Substitutions in a nanobody designed against the flavoprotein WrbA

The target was this WrbA sequence from Enterobacteriaceae: MTKVLVLYYSMYGHIETMARAVAEGASKVDGAEVVVKRVPETMPPQLFEKAGGKTQTAPVAIPQELADYDAIIFGTPTRFGNMSGQMRTFLDQTGGLWASGALYGKLASVFSSTGTGGGQEQTITSTWTTLALIKGNMSQVWQLNLMANLQQEDTHANSRSESSSRR

The starting binder was a 121-residue nanobody: QVQLQESGGGLEQPGGSLRLSCATSGVDLDRYWMGWYRQAPGKQRELVATFAPYGEEIYADFVEGRFTISRDNAKNTVYLQMNGLRPEDTAVYYCHAYGYDYTRGGEGEYWGQGTQVTVSS

Co-folded model of the target and the binder:
Amino acid sequence: MTKVLVLYYSMYGHIETMARAVAEGASKVDGAEVVVKRVPETMPPQLFEKAGGKTQTAPVAIPQELADYDAIIFGTPTRFGNMSGQMRTFLDQTGGLWASGALYGKLASVFSSTGTGGGQEQTITSTWTTLALIKGNMSQVWQLNLMANLQQEDTHANSRSESSSRR
Amino acid sequence: QVQLQESGGGLEQPGGSLRLSCATSGVDLDRYWMGWYRQAPGKQRELVATFAPYGEEIYADFVEGRFTISRDNAKNTVYLQMNGLRPEDTAVYYCHAYGYDYTRGGEGEYWGQGTQVTVSS
Repeated sequence: MTKVLVLYYSMYGHIETMARAVAEGASKVDGAEVVVKRVPETMPPQLFEKAGGKTQTAPVAIPQELADYDAIIFGTPTRFGNMSGQMRTFLDQTGGLWASGALYGKLASVFSSTGTGGGQEQTITSTWTTLALIKGNMSQVWQLNLMANLQQEDTHANSRSESSSRR
Repeated sequence: QVQLQESGGGLEQPGGSLRLSCATSGVDLDRYWMGWYRQAPGKQRELVATFAPYGEEIYADFVEGRFTISRDNAKNTVYLQMNGLRPEDTAVYYCHAYGYDYTRGGEGEYWGQGTQVTVSS
């Protein structure tokens, strides 16, 4: 049994929709157990509501549980060609796991979305750079083709997607 | 233990200036929303200005460019520079920190004791 975590941050629900589609696709693999969880929201509730944030039902992950999975698929909106601050804050809490080697040998993949279709590849690359710097080593990477399909469908999405909290 | 201590309030004339300071301890300024709220007598507490953890500044509409939030991470201090003060700015101003506390596994919200700003009419 291969345990797979789809771990995401979403403010407006776009990454949440992608995460559930990724999880559905991964569940079709024989011997895969797929779990979907979100990183904690950090924005004050009144600001989140005023900005039009979407209430979400996926369980909130804790950093220590990453060690319990064989593969982790990270989903983040783009933020100036980078991952969301909420995802970065979560990953900053995993230093002890990396230091102890608890995350050695796990597979990782990244997916992202942008309101204009720009910056997705840069966000994916910068997310990999961050994971490599924090953990120091990843044994195998794969990328689900879902990103290309959703990127085409989302190319008309406006800049109000999950890229910034200033709206 | 998180502690927020405001200073710099006082009495000022319309058009005058004040600089509020919030000394913090136990809060990572790069991980928490840090900012200022105010409460006038008989009114609800309202946002004045806040920093996102990643540097974005958000101001309430009534600020109209008169106030500037800033921070000094080396001193663990957040500031509110208040210019062009008006009588309607009279309120208790509170330092506020909000974020996710990974040690407790829940939301963390912290308030200072408040500092009085009075603008004479």

The site centred on the target's P40–P44 loop, with neighbouring helices supplying P45, L47, P63, F90 and Q93. Binder W33, in CDR1, hydrogen-bonded to the backbone of target T42 and lay against M43, P44 and L47, while tyrosines from CDR2 and CDR3 made the other main contacts. Numbering is sequential along each chain, not by an antibody scheme. All structures here, and all gains, losses and neutral effects, were computed rather than measured.

Trial 1 made Y54→G in CDR2, removing a ring that rested on target G85. The substitution was predicted to be harmful, and the starting design remained the parent sequence. The variant could not be placed reliably, suggesting that this particular interface relied on the ring to settle its orientation.

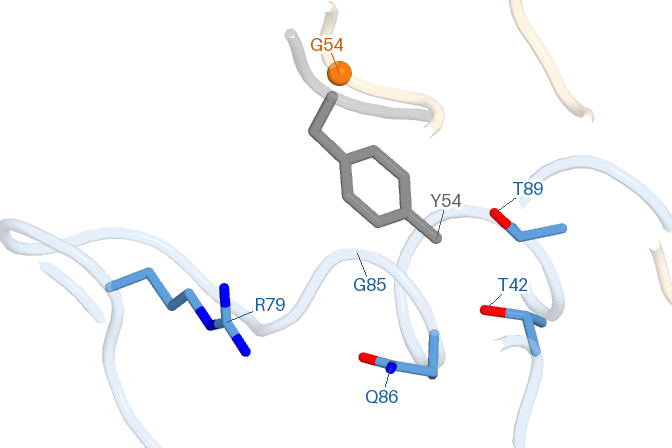
Y54→G near target T42, G85, Q86 and T89, with the old side chain gray, the new residue orange and the target blue. The close-ups each come from a single predicted structure, whose polar contacts are dashed; the text goes by what most predictions agree on, which may be fewer bonds.

Trial 2 combined L29→F + G99→L + E107→Y. Binder L29, in CDR1, had no stable contact, while G99 and E107, in CDR3, grazed target T42 and P45 respectively. The set was predicted to strengthen binding and was carried forward. Y107 packed against target E41 and hydrogen-bonded to its backbone, whereas F29 and L99 made no lasting contact. Elsewhere, binder W33 gained a hydrogen bond to target T42, binder L47 met target L47, and binder Y54 reached target T89. Replacing an acid beside target E41 plausibly helped, but the three substitutions were not separated here.

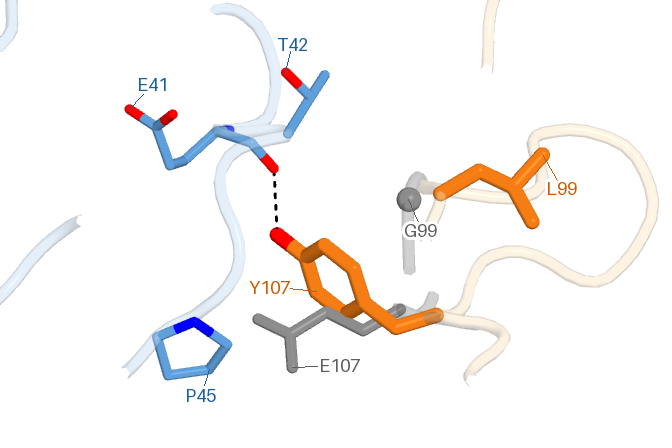
E107→Y and G99→L with target E41, T42 and P45.

Trial 3 made G105→N at a CDR3 position with no steady partner. It was expected to enhance affinity and joined the parent sequence. N105 brushed target I62, and binder Y54 exchanged its packing on target T89 for a hydrogen bond. The asparagine may have added a little contact surface or restrained a flexible loop.

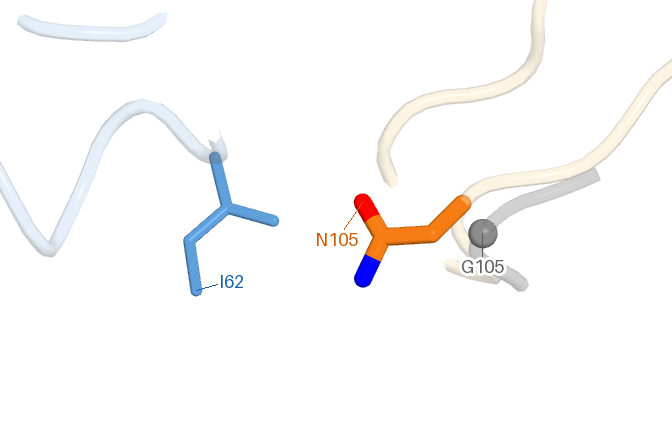
G105→N beside target I62.

Trial 4 made R31→T + Y54→G + Y107→N. In the parent sequence, R31 of CDR1 formed a salt bridge with target D92. Y54 lay on target G85 and R88 and hydrogen-bonded to T89 and D92, and Y107 held target E41. The combination was predicted to be deleterious and was dropped. None of the new residues kept a stable contact, and binder W33 lost packing and a hydrogen bond at target T42. The cost could not be assigned to any one substitution.

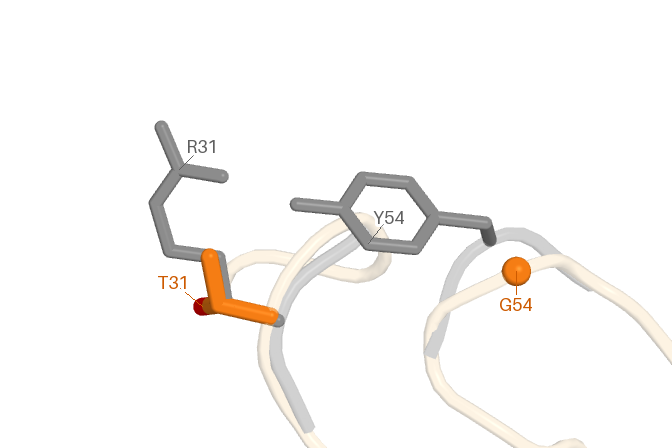
Y54→G and R31→T, with the old binder laid onto the new pose and no target residue close enough to draw.

Trial 5 made H96→M at the base of CDR3, where histidine touched target P44. It was predicted to be neutral and was not kept. Methionine packed on the same proline, so either side chain apparently supplied adequate surface. Binder R31 lost its contact with target D92, hinting that this salt bridge contributed little.

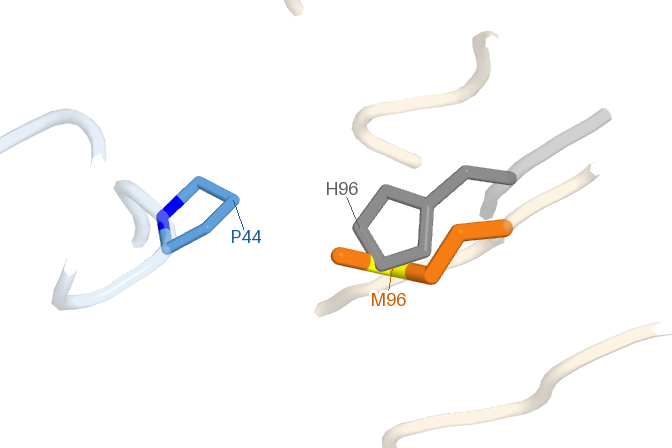
H96→M against target P44.

In trial 6, Y100→M replaced the CDR3 ring lying on target P40. This was predicted to weaken binding greatly and was discarded. No reliable pose emerged. Aromatic faces pack well against proline, and a flexible thioether probably could not reproduce the tyrosine's fit.

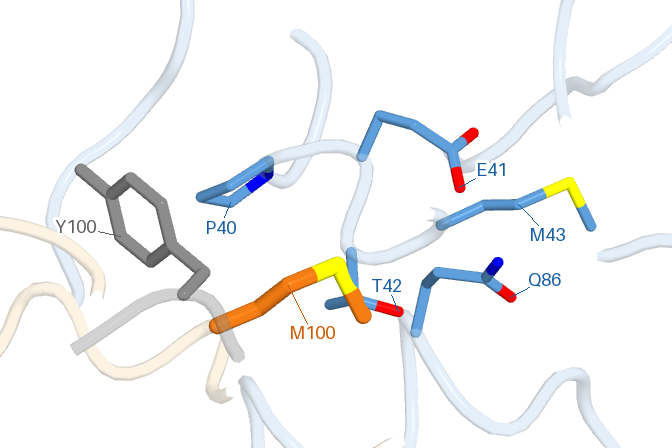
Y100→M laid onto the earlier pose, with target P40–M43 and Q86.

Trial 7 made Y107→S, removing the tyrosine that packed on target E41 and bonded to its backbone. It was expected to reduce affinity sharply, so Y107 stayed. Serine found no steady partner, probably being too short. Although binder Y100 gained contact with target T42, R31 let go of target D92 and Y54 of target G85. This single substitution supported a real role for the tyrosine introduced in trial 2.

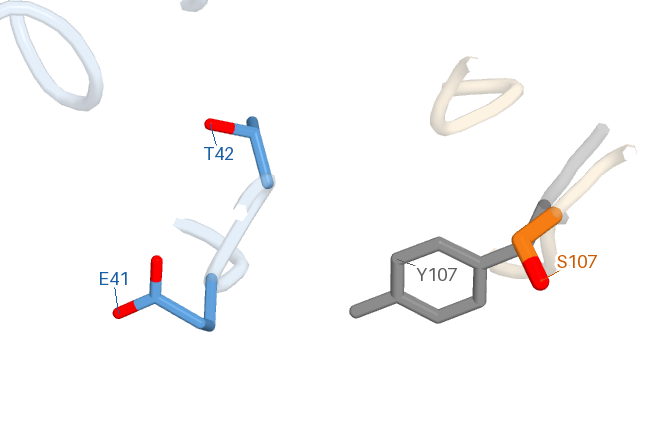
Y107→S with target E41 and T42.

Trial 8 made Y100→F, removing only the hydroxyl from the ring on target P40. It was predicted to be very harmful and was set aside. The binder had no dependable placement, so an aromatic ring alone seemed insufficient. The contacts did not explain this, since they included no hydrogen bond from that hydroxyl.

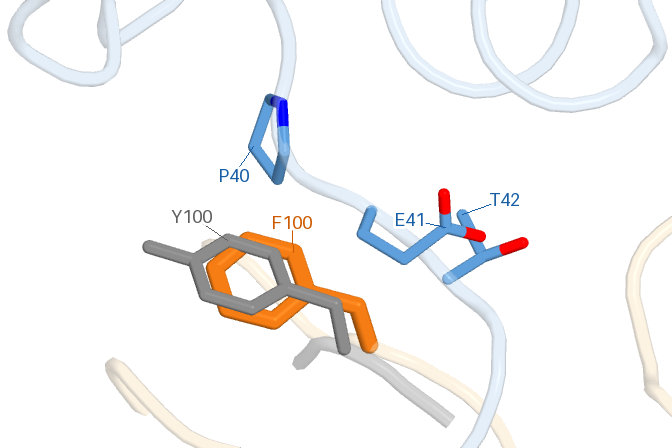
Y100→F with target P40, E41 and T42.

Trial 9, Y100→Q, put a polar amide in place of the same ring on target P40. The change was predicted to be strongly deleterious, and the parent sequence stood. The pose was again uncertain, suggesting that hydrogen-bonding capacity without the ring was also insufficient.

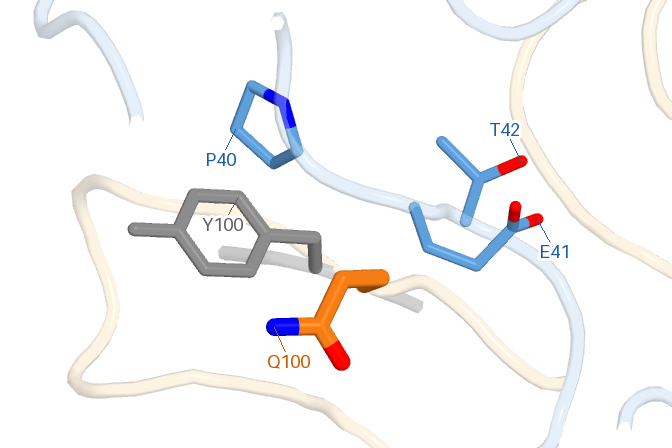
Y100→Q with target P40, E41 and T42.

Trial 10, Y100→L, offered target P40 a branched aliphatic side chain instead of the tyrosine. It was predicted to weaken binding severely and was not adopted. No convincing complex formed, so hydrophobicity alone apparently could not replace tyrosine's shape and reach.

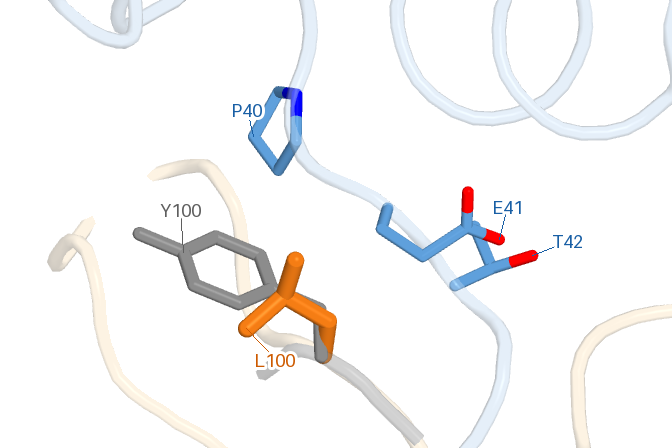
Y100→L with target P40, E41 and T42.

Trial 11 combined Y54→L + Y102→L + N105→G. Binder Y54 contacted target G85, R88, T89 and D92. Y102, in CDR3, spanned target P40, P63, T89, F90 and Q93, and N105 grazed target I62. The set was expected to reduce affinity greatly and was rejected. The variant had no trustworthy pose. Losing the broad Y102 ring, which bridged loop and helices, was a plausible cause, though it was not tested alone.

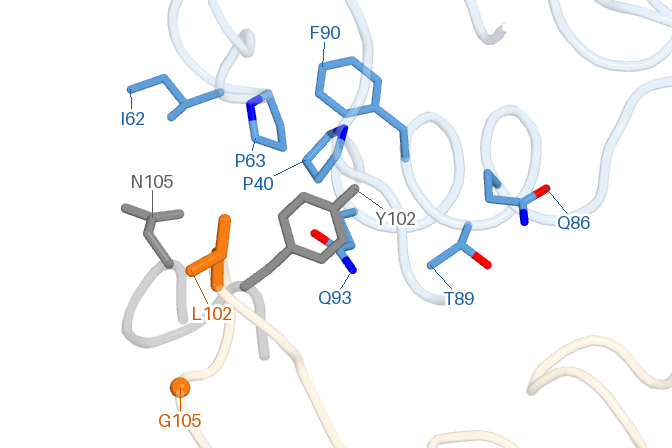
Y102→L and N105→G with target P40, I62, P63, T89, F90 and Q93.

Trial 12 made Y54→G in the current parent sequence, where the tyrosine packed on target G85 and R88 and hydrogen-bonded to T89 and D92. This time it was predicted to be beneficial and was carried forward. G54 made no stable contact, binder R31 lost target D92, and W33 lost a hydrogen bond to target T42 while keeping the one to its backbone. In exchange, the framework engaged target Q46, through packing by binder Y37 and backbone hydrogen bonds from binder R45 and L47.

Removing the ring probably let the nanobody settle toward target Q46. Unlike the variants in trials 1 and 4, this one had Y107, which may have anchored it through the shift, although other positions differed too.

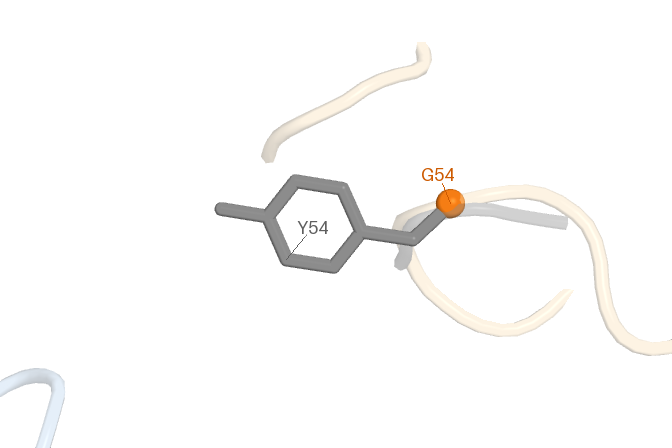
Y54→G, with the old binder laid onto the new pose and no target residue close enough to draw.

Trial 13 made Y100→H, putting a smaller polar ring where tyrosine still lay on target P40. It was predicted to be highly deleterious and was dropped. The binder could not be positioned with confidence. Taken with the earlier replacements, this suggested a need for the whole phenol, ring and hydroxyl together.

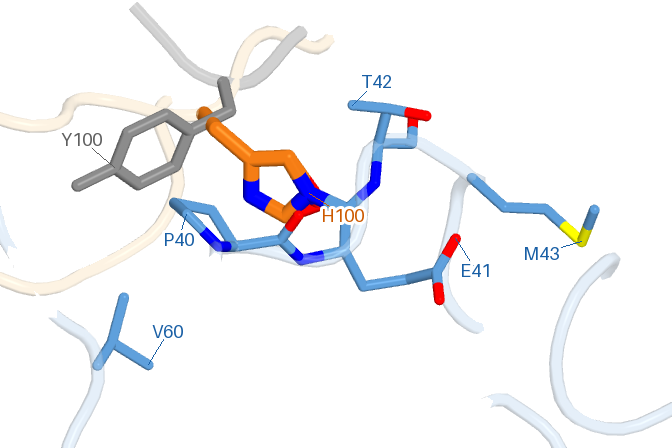
Y100→H with target P40–M43 and V60.

Trial 14 made N105→G, reverting an asparagine that by now packed against target I62. The reversion was predicted to weaken binding, so N105 was retained. Glycine only skimmed I62, consistent with the contact or loop restraint inferred in trial 3.

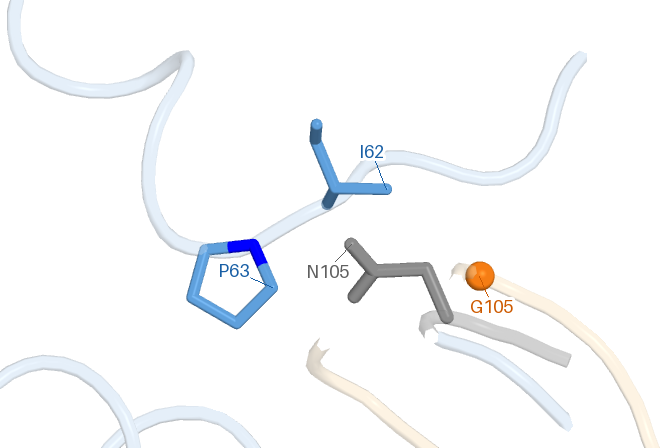
N105→G with target I62 and P63.

Trial 15 made Y98→I in CDR3, where the ring covered target M43, P44 and P45. It was expected to reduce affinity substantially and was not kept. The binder took a different pose, with I98 only just reaching target Q64. A compact, branched side chain probably could not cover the consecutive prolines as a flat ring did.

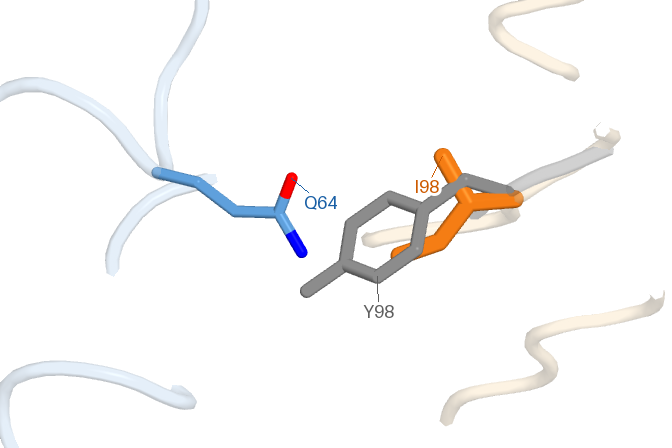
Y98→I near target Q64, with the old binder laid onto the new pose.

The best design came from trial 12 and carried L29→F + Y54→G + G99→L + G105→N + E107→Y: QVQLQESGGGLEQPGGSLRLSCATSGVDFDRYWMGWYRQAPGKQRELVATFAPGGEEIYADFVEGRFTISRDNAKNTVYLQMNGLRPEDTAVYYCHAYLYDYTRNGYGEYWGQGTQVTVSS

Together these substitutions were predicted to strengthen binding greatly over the start, with moderate confidence in the modelled interface. That interface also had binder I58 against target L47, while target K50 formed a hydrogen bond with the backbone of binder Y59 and a salt bridge with binder D61.

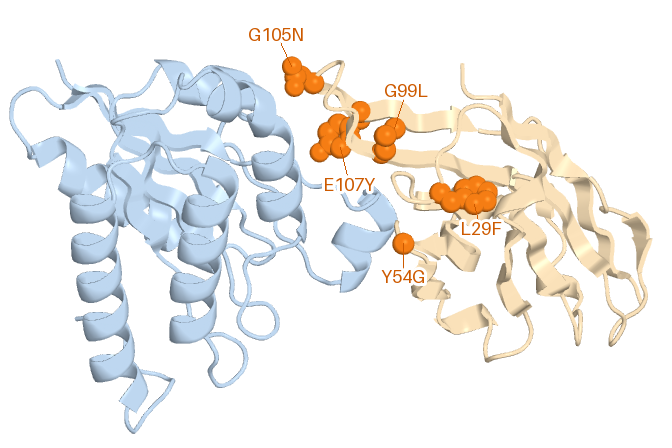
The final complex, with the target pale blue, the binder pale orange and side chains that differ from the start as orange spheres.

Overall, the predictions favored aromatic side chains around the target's proline-rich P40–P45 stretch. Single substitutions supported tyrosine at binder positions 98, 100 and 107, with even phenylalanine failing at 100. W33 and Y102 appeared to share the load, judging mainly from their contacts. Asparagine was preferred to glycine at 105, beside target I62, while 96 accepted histidine or methionine. Glycine at 54 was favored only in the improved background that included Y107, where the framework could reach target Q46. The changes to avoid were smaller side chains at the CDR3 tyrosines, whereas the salt bridge to target D92 appeared dispensable.